Substitutions in a nanobody designed against a GNAT family acetyltransferase

The target was a GNAT family acetyltransferase from the Terrabacteria group.

Target sequence, possibly a single domain: MLIREIEERDNQQVEHLIRTCLIEFGANKPGTAWTDPHLGDFYHLYQNAGSKYWVVEQDSTVVAGCGIGPIDGYPLICELQKMYAFQETRGTGISSELLHVVLNYAKDHYEQCYLETLSNMTAANKFYAKNGFIVLDKPLNGSEHYACDTWYLKTL

Starting nanobody, numbered sequentially rather than by an antibody scheme: EVQLVESGGGLVQPGGSLRLSCAASGFTSFPYFIIGWVRRAPGKGEELVAWINPYLGITDYADSVKGRFTISADISKNTAYLQMNSLRVEDTAVYYCAKEGDMFFDEFDHWGQGTLVTVSS

Predicted starting complex, target first:
């Protein structure tokens, strides 16, 4: 498996990855990434400074991805965004490896990394905690996902 | 194929020490996996004794062993260790090395065969 920055040719595969994962989690509905207008154009979405998206390629197929972006009002805190992987990658360690690549980039631009998730995503919550993320009592101001009820912060 | 091989078990008197080793093979991402030691004693269920994130060095311990056991990892050897000091009779168990999956699968998905630790006079 190869971790690399997103290329424009990946746009359709990244959209497919995300929609497949959203269906699996029962999140193919409004208020989630399902209705994001730029879901099919992540390459261009992540071209701004301080934003970046990575993909995992296996046999010319995008099988996972994760990115970061800025948070309005918090110039030294990035948001971990759009972390998805196909079922066949699970248990391989690729999610941890991808996270390290993303956070190593992030520490050159930011001091902290923030994320939002759901309390019922038990495996994801344990994963973030065991990777040094600390749970917060409340979201940072300007949270975009009203359905999220759990928030984490990691010092880079 | 992922394999975990435990070693270092045996018979020891109360107050003694043992060092268990867990050698991992068959995967390239050892530092990115959570490695745990789980023990199973007669009449008890499984107890997660300790775990380590080898990349970050983050660890945690069961209350029953805190201050007596130390988990560590040598990334260059793909090996995790459990140093067990001040052993007690109640520490008698089969000790299993285990690997967690990832953010989408939080159960231990690979297990060693176990190594027996017997603490008796």
């Amino acid at each position: 498996m190869l971790i690399r920055e997103i290329e424009e040719r990946d746009n359709q595969q990244v959209e497919h990855l995300i929609r497949t994962c959203l269906i699996e989690f029962g999140a193919n509905k409004p208020g989630t990434a399902w209705t994001d207008p730029h879901l099919g154009d992540f390459y261009h979405l992540y071209q701004n400074a301080g934003s970046k998206y990575w993909v995992v390629e296996q046999d010319s197929t995008v099988v996972a991805g994760c990115g970061i972006g800025p948070i309005d009002g918090y110039p030294l805190i990035c948001e971990l965004q759009k972390m998805y992987a196909f079922q066949e990658t699970r248990g391989t360690g690729i999610s941890s490896e991808l996270l390290h690549v993303v956070l190593n980039y992030a520490k050159d631009h930011y001091e902290q990394c923030y994320l939002e998730t759901l309390s019922n995503m038990t495996a994801a919550n344990k994963f973030y905690a065991k990777n040094g993320f600390i749970v917060l009592d409340k979201p940072l101001n300007g949270s975009e996902h009203y359905a999220c009820d759990t928030w984490y912060l990691k010092t880079l | 194929e992922v394999q975990l091989v435990e070693s270092g078990g045996g018979l020891v008197q109360p107050g003694g020490s043992l060092r268990l080793s867990c050698a991992a093979s068959g995967f390239t991402s050892f530092p990115y996996f959570i490695i745990g030691w789980v023990r199973r004693a007669p009449g008890k269920g499984e107890e997660l004794v300790a775990w380590i994130n080898p990349y970050l060095g983050i660890t945690d311990y069961a209350d029953s062993v805190k201050g007596r056991f130390t988990i560590s990892a040598d990334i260059s050897k793909n090996t995790a260790y459990l140093q067990m000091n001040s052993l007690r009779v109640e520490d008698t168990a089969v000790y299993y090395c285990a690997k967690e999956g990832d953010m989408f699968f939080d159960e231990f998905d690979h297990w060693g065969q176990g190594t027996l630790v017997t603490v008796s006079s």

All structures and binding outcomes described here were predicted by computation, not measured.

The first mutant changed the binder's phenylalanine 33 to valine and glutamate 100 to leucine. In the starting design, the initial reference, Phe33 lay against target Thr92 and Gly93, and Glu100 formed a salt bridge with target Lys130. Were the pair adopted, the target would be expected to be held more weakly. The mutant could not be placed reliably on the target. Loss of the ring, the charge pair or both may have been responsible.

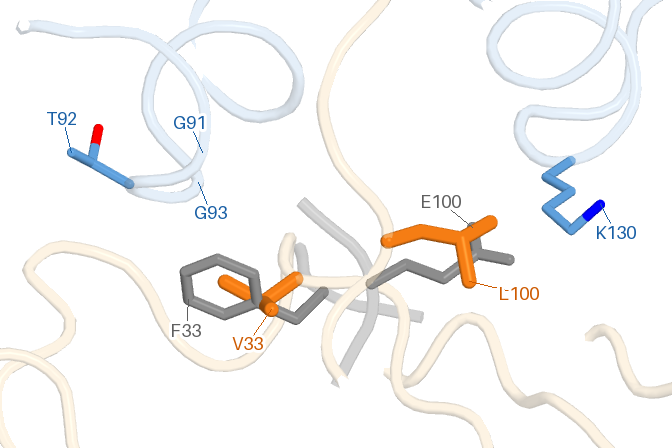
Phenylalanine 33 to valine and glutamate 100 to leucine near target Thr92, Gly93 and Lys130, with old side chains gray, new ones orange and target residues blue. Here and below, any dashes link polar atoms that lie close in one sampled model; the text counts only contacts that most of the models share.

Aspartate 109 to glutamine altered a residue in the third binding loop, CDR3, that only grazed target Gly91. Taken alone, this mutant was predicted to bind less tightly than the reference. Its binding position was uncertain, and so marginal an original contact did not explain the loss.

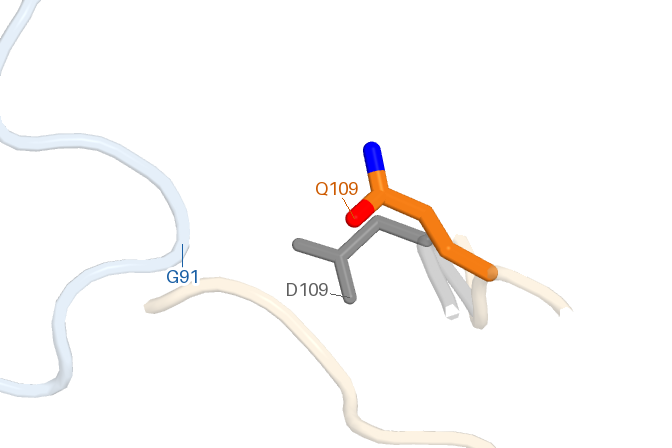
Aspartate 109 to glutamine near target Gly91.

Tyrosine 32 to arginine replaced a CDR1 residue that rested on target Ser96, Glu97 and His100 and made a backbone hydrogen bond to Ser96. The arginine form gripped the target less tightly in the prediction. No dependable arrangement emerged, but a flat ring may have suited this helix surface better than a flexible, charged chain, despite the nearby glutamate.

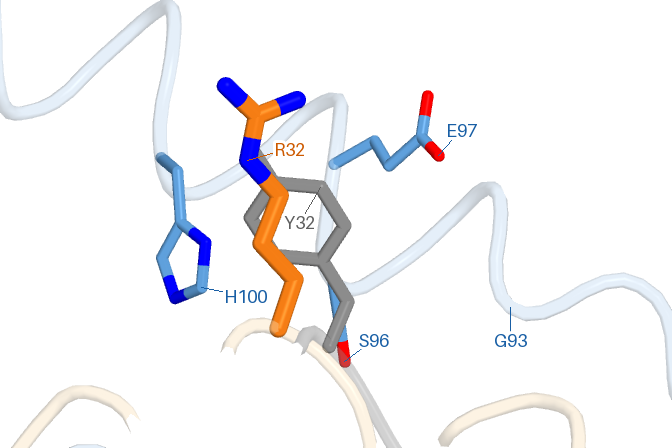
Tyrosine 32 to arginine beside target Gly93, Ser96, Glu97 and His100.

Methionine 103 to glycine removed a CDR3 side chain that touched target Met83, Ala124 and Phe127; the residue also shared a backbone hydrogen bond with Ala124. With this substitution applied, predicted binding was reduced. The complex was too uncertain to interpret, although glycine would be expected to give up hydrophobic contact and loosen the loop.

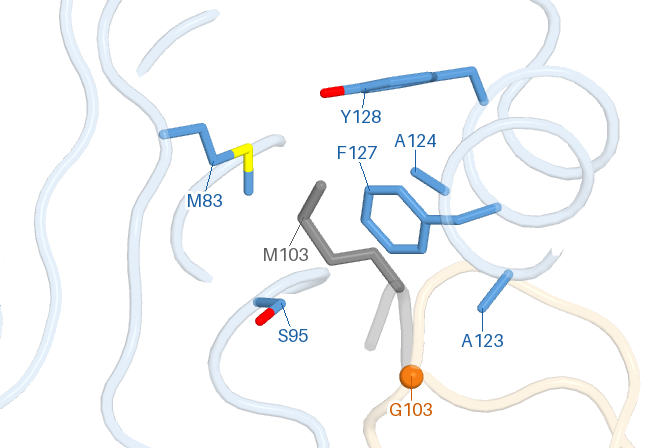
Methionine 103 to glycine, laid onto the earlier design's pose, near target Met83, Ala124 and Phe127.

Methionine 103 to isoleucine put a branched hydrophobic residue at the position facing the same target patch. On this change, contact with the target was expected to weaken. Again the binder had no well-defined placement. Together with the glycine result, this suggested that methionine's reach and flexibility mattered beyond hydrophobicity alone.

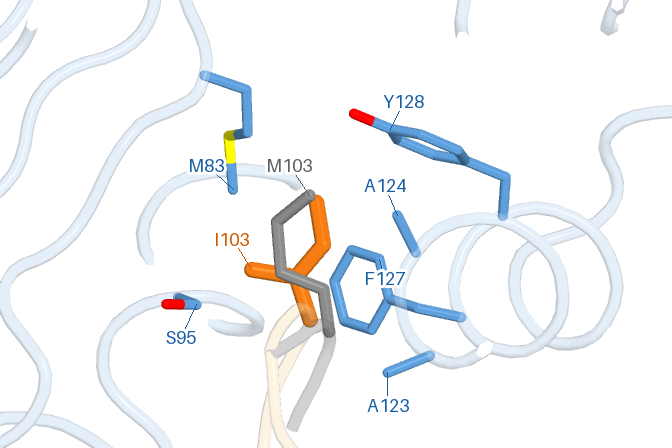
Methionine 103 to isoleucine near target Met83, Ala124 and Phe127.

Tyrosine 32 to phenylalanine removed the hydroxyl from the ring lying on target Ser96, Glu97 and His100. Were it adopted, the target would be held about equally tightly, according to the prediction, so the reference stood. Phe32 kept those neighbors and added target Gly93, although the backbone hydrogen bond disappeared. The ring appeared to matter more than the hydroxyl.

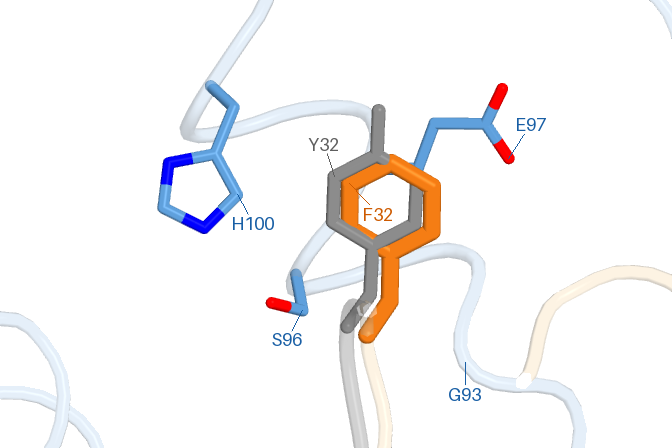
Tyrosine 32 to phenylalanine beside target Gly93, Ser96, Glu97 and His100.

Leucine 56 to glutamate introduced a charge into CDR2, where leucine had touched target His100 and Asn131. On its own, this mutant was predicted to bind more tightly, and it became the reference. Glu56 stayed against Asn131, hydrogen-bonded to His100 and formed a salt bridge with target Lys154. Among other shifts, binder Ile58 reached Asn131 and binder Tyr32 left His100. A carboxylate probably matched this polar patch better than a hydrocarbon could.

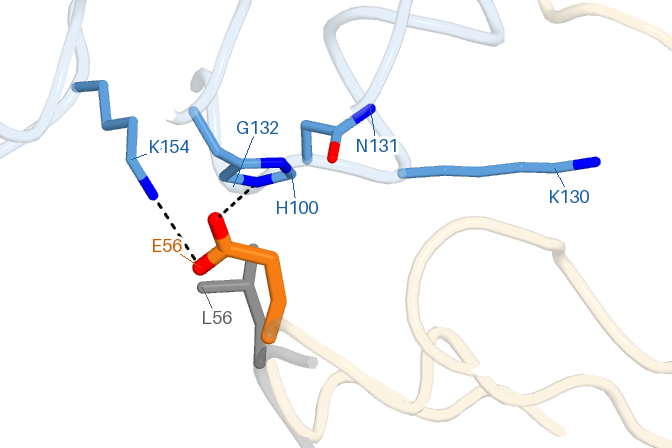
Leucine 56 to glutamate near target His100, Asn131 and Lys154.

Tryptophan 51 to glutamine replaced a CDR2 ring that lay against target Lys130. The glutamine form had a weaker modeled grip than the Glu56 reference. Gln51 scarcely reached the lysine, suggesting that the broad indole supported its long side chain in a way that a smaller polar group could not.

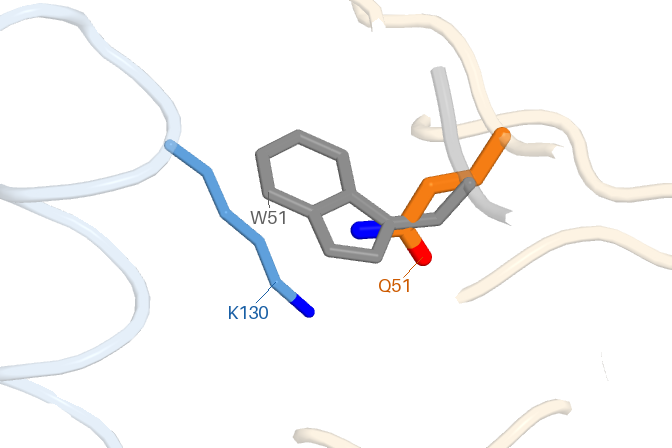
Tryptophan 51 to glutamine beside target Lys130.

Phenylalanine 104 to valine shortened a CDR3 residue that contacted target Ala124 in this reference. With valine in place, computed binding was greatly reduced. No trustworthy complex was obtained, leaving it unclear whether the missing ring or the introduction of valine was to blame.

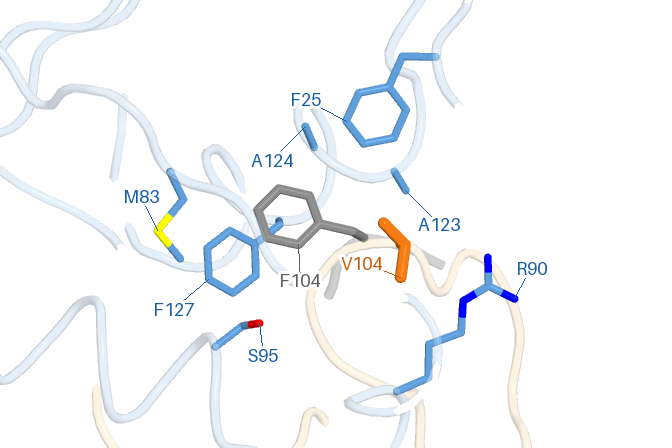
Phenylalanine 104 to valine near target Phe25, Arg90, Ala124 and Phe127.

Serine 29 to arginine was combined with phenylalanine 33 to histidine in CDR1. Ser29 had only brushed target Thr92, while Phe33 covered target Gly91, Thr92 and Gly93. When both were applied, contact with the target was predicted to strengthen, and both joined Glu56 in the reference. Arg29 lay along target Gly93, Ile94 and Glu97 and formed a salt bridge with Glu97. Both new residues hydrogen-bonded to the Thr92 backbone. Supplying polar partners to this loop and the adjoining helix probably helped, although neither substitution could be credited separately.

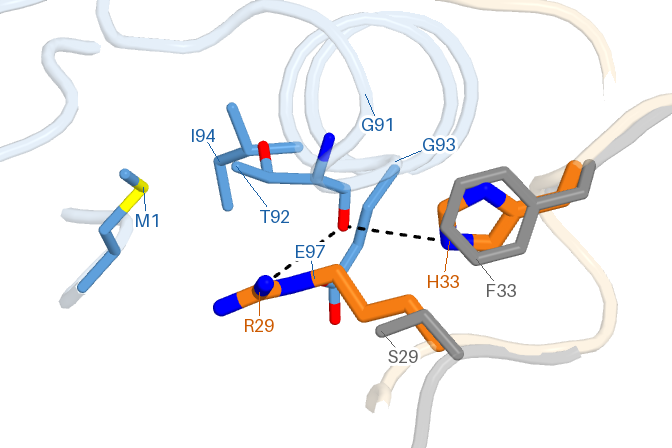
Serine 29 to arginine and phenylalanine 33 to histidine near target Thr92, Gly93, Ile94 and Glu97.

Glycine 101 to alanine added a methyl group at a CDR3 position in marginal contact with target Gly91. If it were adopted, the predicted hold on the target would be about the same, and it was not carried forward. Ala101 made a backbone-to-backbone hydrogen bond with Gly91, while binder Asp102 lost its bond to target Ser95. These changes may have offset each other.

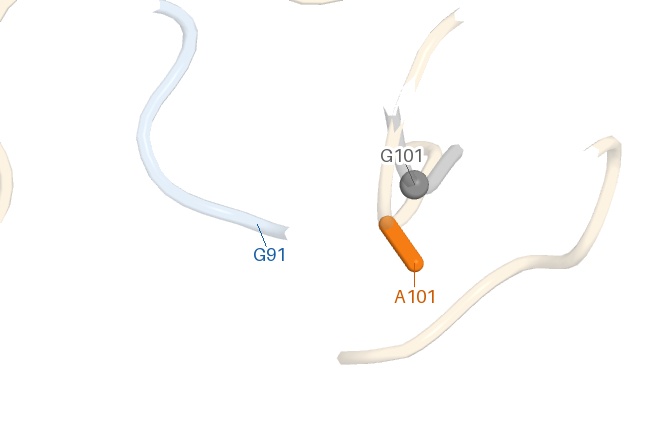
Glycine 101 to alanine beside target Gly91.

Phenylalanine 104 to serine removed a ring that now lay against target Phe25, Tyr84 and Ala85, from a residue whose backbone bonded to target Arg90. Taken alone, the mutant was predicted to bind about as tightly as the reference, which was retained. Ser104 only skimmed Arg90, and neighboring CDR3 contacts shifted. The ring thus seemed dispensable here. Valine's earlier penalty might have reflected branching close to the backbone, although it arose in a different reference.

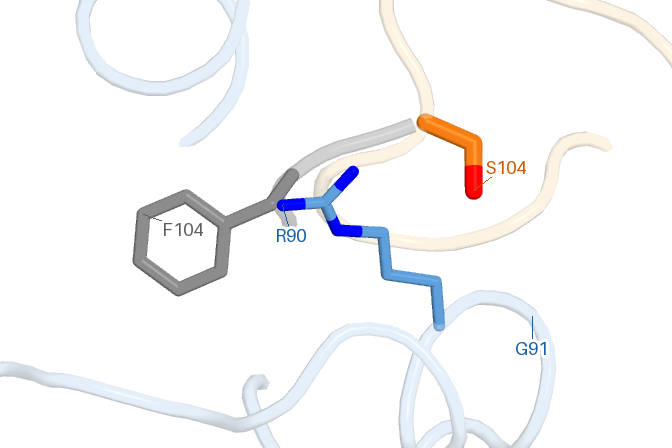
Phenylalanine 104 to serine near target Arg90 and Gly91, with the old binder laid onto the new pose.

Tyrosine 55 to asparagine was paired with glutamate 100 to isoleucine. In CDR2, Tyr55 had rested on target His100 and hydrogen-bonded to target Asn104, while binder Glu100 formed its salt bridge with target Lys130. This form gripped the target less tightly in the model. Asn55 hardly reached His100, Ile100 touched Lys130 without pairing its charge, and binder Glu56 lost its contacts with His100. Either substitution could have caused the decline.

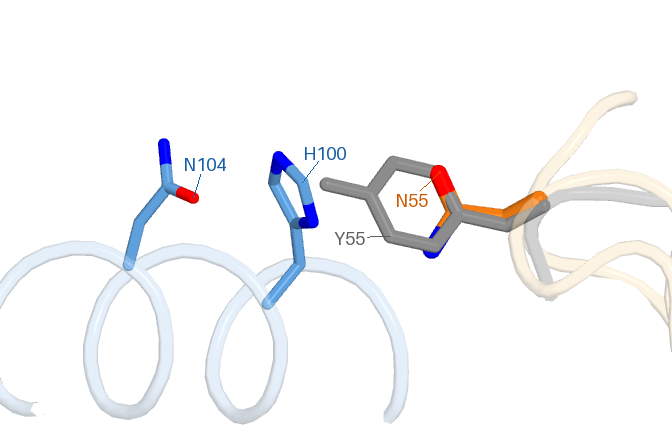
Tyrosine 55 to asparagine near target His100 and Asn104.

Glycine 101 to leucine placed a larger side chain at the position that grazed target Gly91. With it applied, predicted binding was enhanced, and Leu101 entered the reference. The leucine itself still made little contact, so direct packing did not explain the gain. Binder Met103 left target Met83 for Ser96 and Lys130, and binder Lys99 and Asp102 lost hydrogen bonds. Leucine may have favored a different CDR3 conformation in a way that the smaller alanine did not.

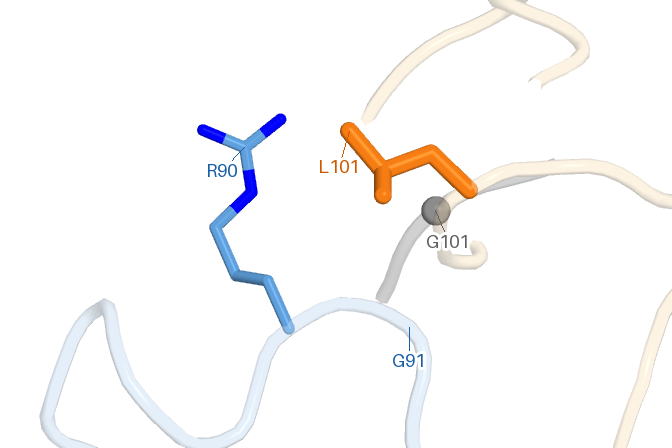
Glycine 101 to leucine near target Arg90 and Gly91.

Tryptophan 51 to tyrosine was combined with lysine 99 to phenylalanine. Trp51 had supported target Lys130, whereas Lys99 in CDR3 now only brushed target Gly91. When both were introduced, the interaction was expected to weaken. Neither new ring kept a consistent contact with the target, and binder Ile58 left target Asn131. The result agreed with a preference for tryptophan at position 51, although Phe99 may have contributed.

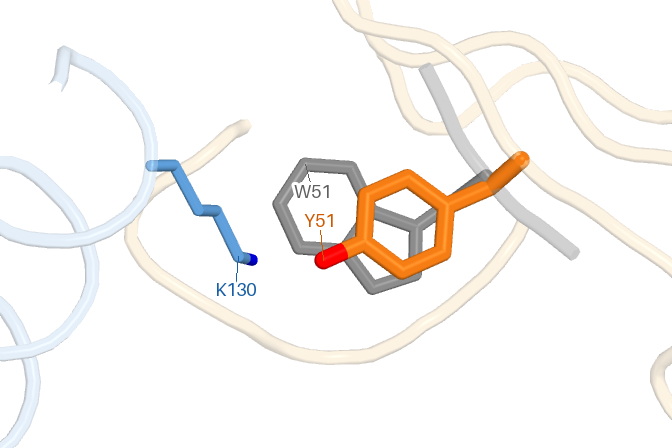
Tryptophan 51 to tyrosine beside target Lys130.

Arginine 29 to tyrosine came together with tyrosine 55 to leucine. Arg29 had bonded to target Glu97 and the Thr92 backbone, and Tyr55 had engaged target His100 and Asn104. Were both adopted, the modeled hold on the target would be weaker. Tyr29 found no lasting partner, Leu55 kept His100 but lacked the bond to Asn104, and binder Glu56 parted from His100. The lost polar interactions were a plausible cause, with each substitution's share unresolved.

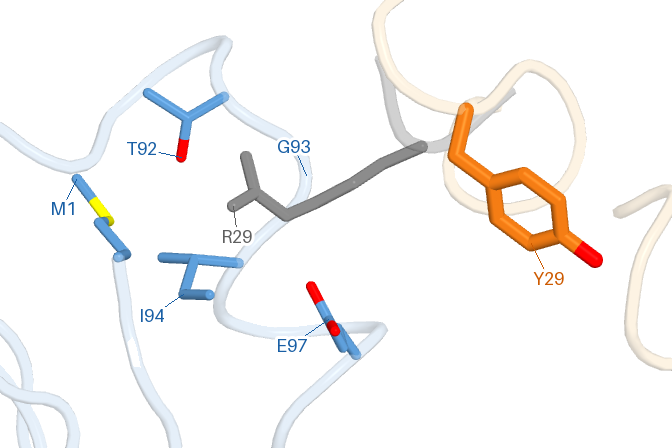
Arginine 29 to tyrosine near target Thr92, Gly93, Ile94 and Glu97.

Arginine 29 to valine shortened the side chain that ran along target Gly93 and Ile94 and bonded to Thr92 and Glu97. By itself, this mutant was predicted to bind far less tightly than the reference. Val29 made only glancing contact with Thr92, Gly93 and Glu97. This single substitution isolated the importance of arginine, probably for both its reach and its charge.

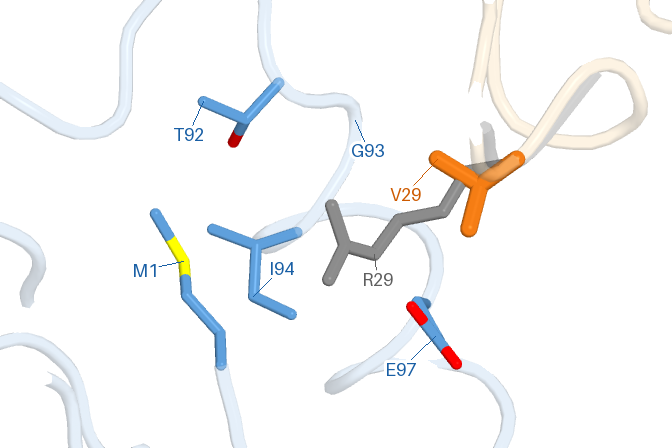
Arginine 29 to valine near target Thr92, Gly93, Ile94 and Glu97.

The best design of the series carried serine 29 to arginine, phenylalanine 33 to histidine, leucine 56 to glutamate and glycine 101 to leucine. Its interface was modeled with confidence, and its predicted binding was far better than that of the starting design.

Final sequence: EVQLVESGGGLVQPGGSLRLSCAASGFTRFPYHIIGWVRRAPGKGEELVAWINPYEGITDYADSVKGRFTISADISKNTAYLQMNSLRVEDTAVYYCAKELDMFFDEFDHWGQGTLVTVSS

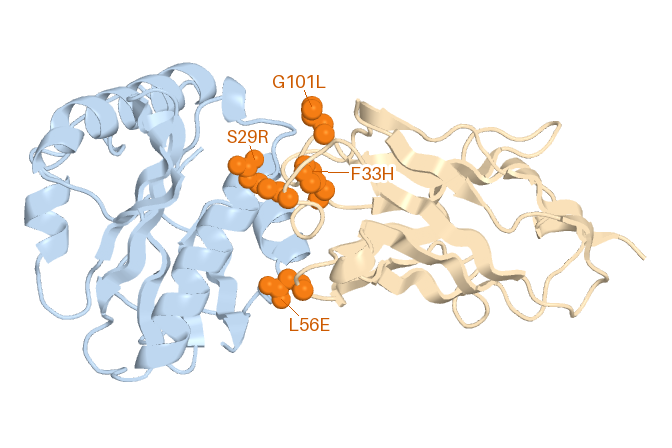
The whole final complex, with the target pale blue, the binder pale orange and the side chains that differ from the start as orange spheres.

Overall, the predictions favored a binder that met the target's charges with opposite ones: Arg29 at target Glu97, Glu56 at target Lys154 and, on evidence from paired substitutions only, Glu100 at target Lys130. They also favored an aromatic ring at binder position 32 against the target helix bearing Ser96 and His100, tryptophan at 51 against Lys130, and a long, flexible methionine at 103 near target Phe127. Binder His33 and Tyr55 appeared to suit target Thr92 and Asn104, respectively, although neither was tested alone, and Leu101 seemed to help indirectly.

The changes to avoid, by the same predictions, were above all valine at binder position 29 or 104, although 104 tolerated serine. Arginine at 32, glutamine at 51 or 109, and glycine or isoleucine at 103 were also disfavored.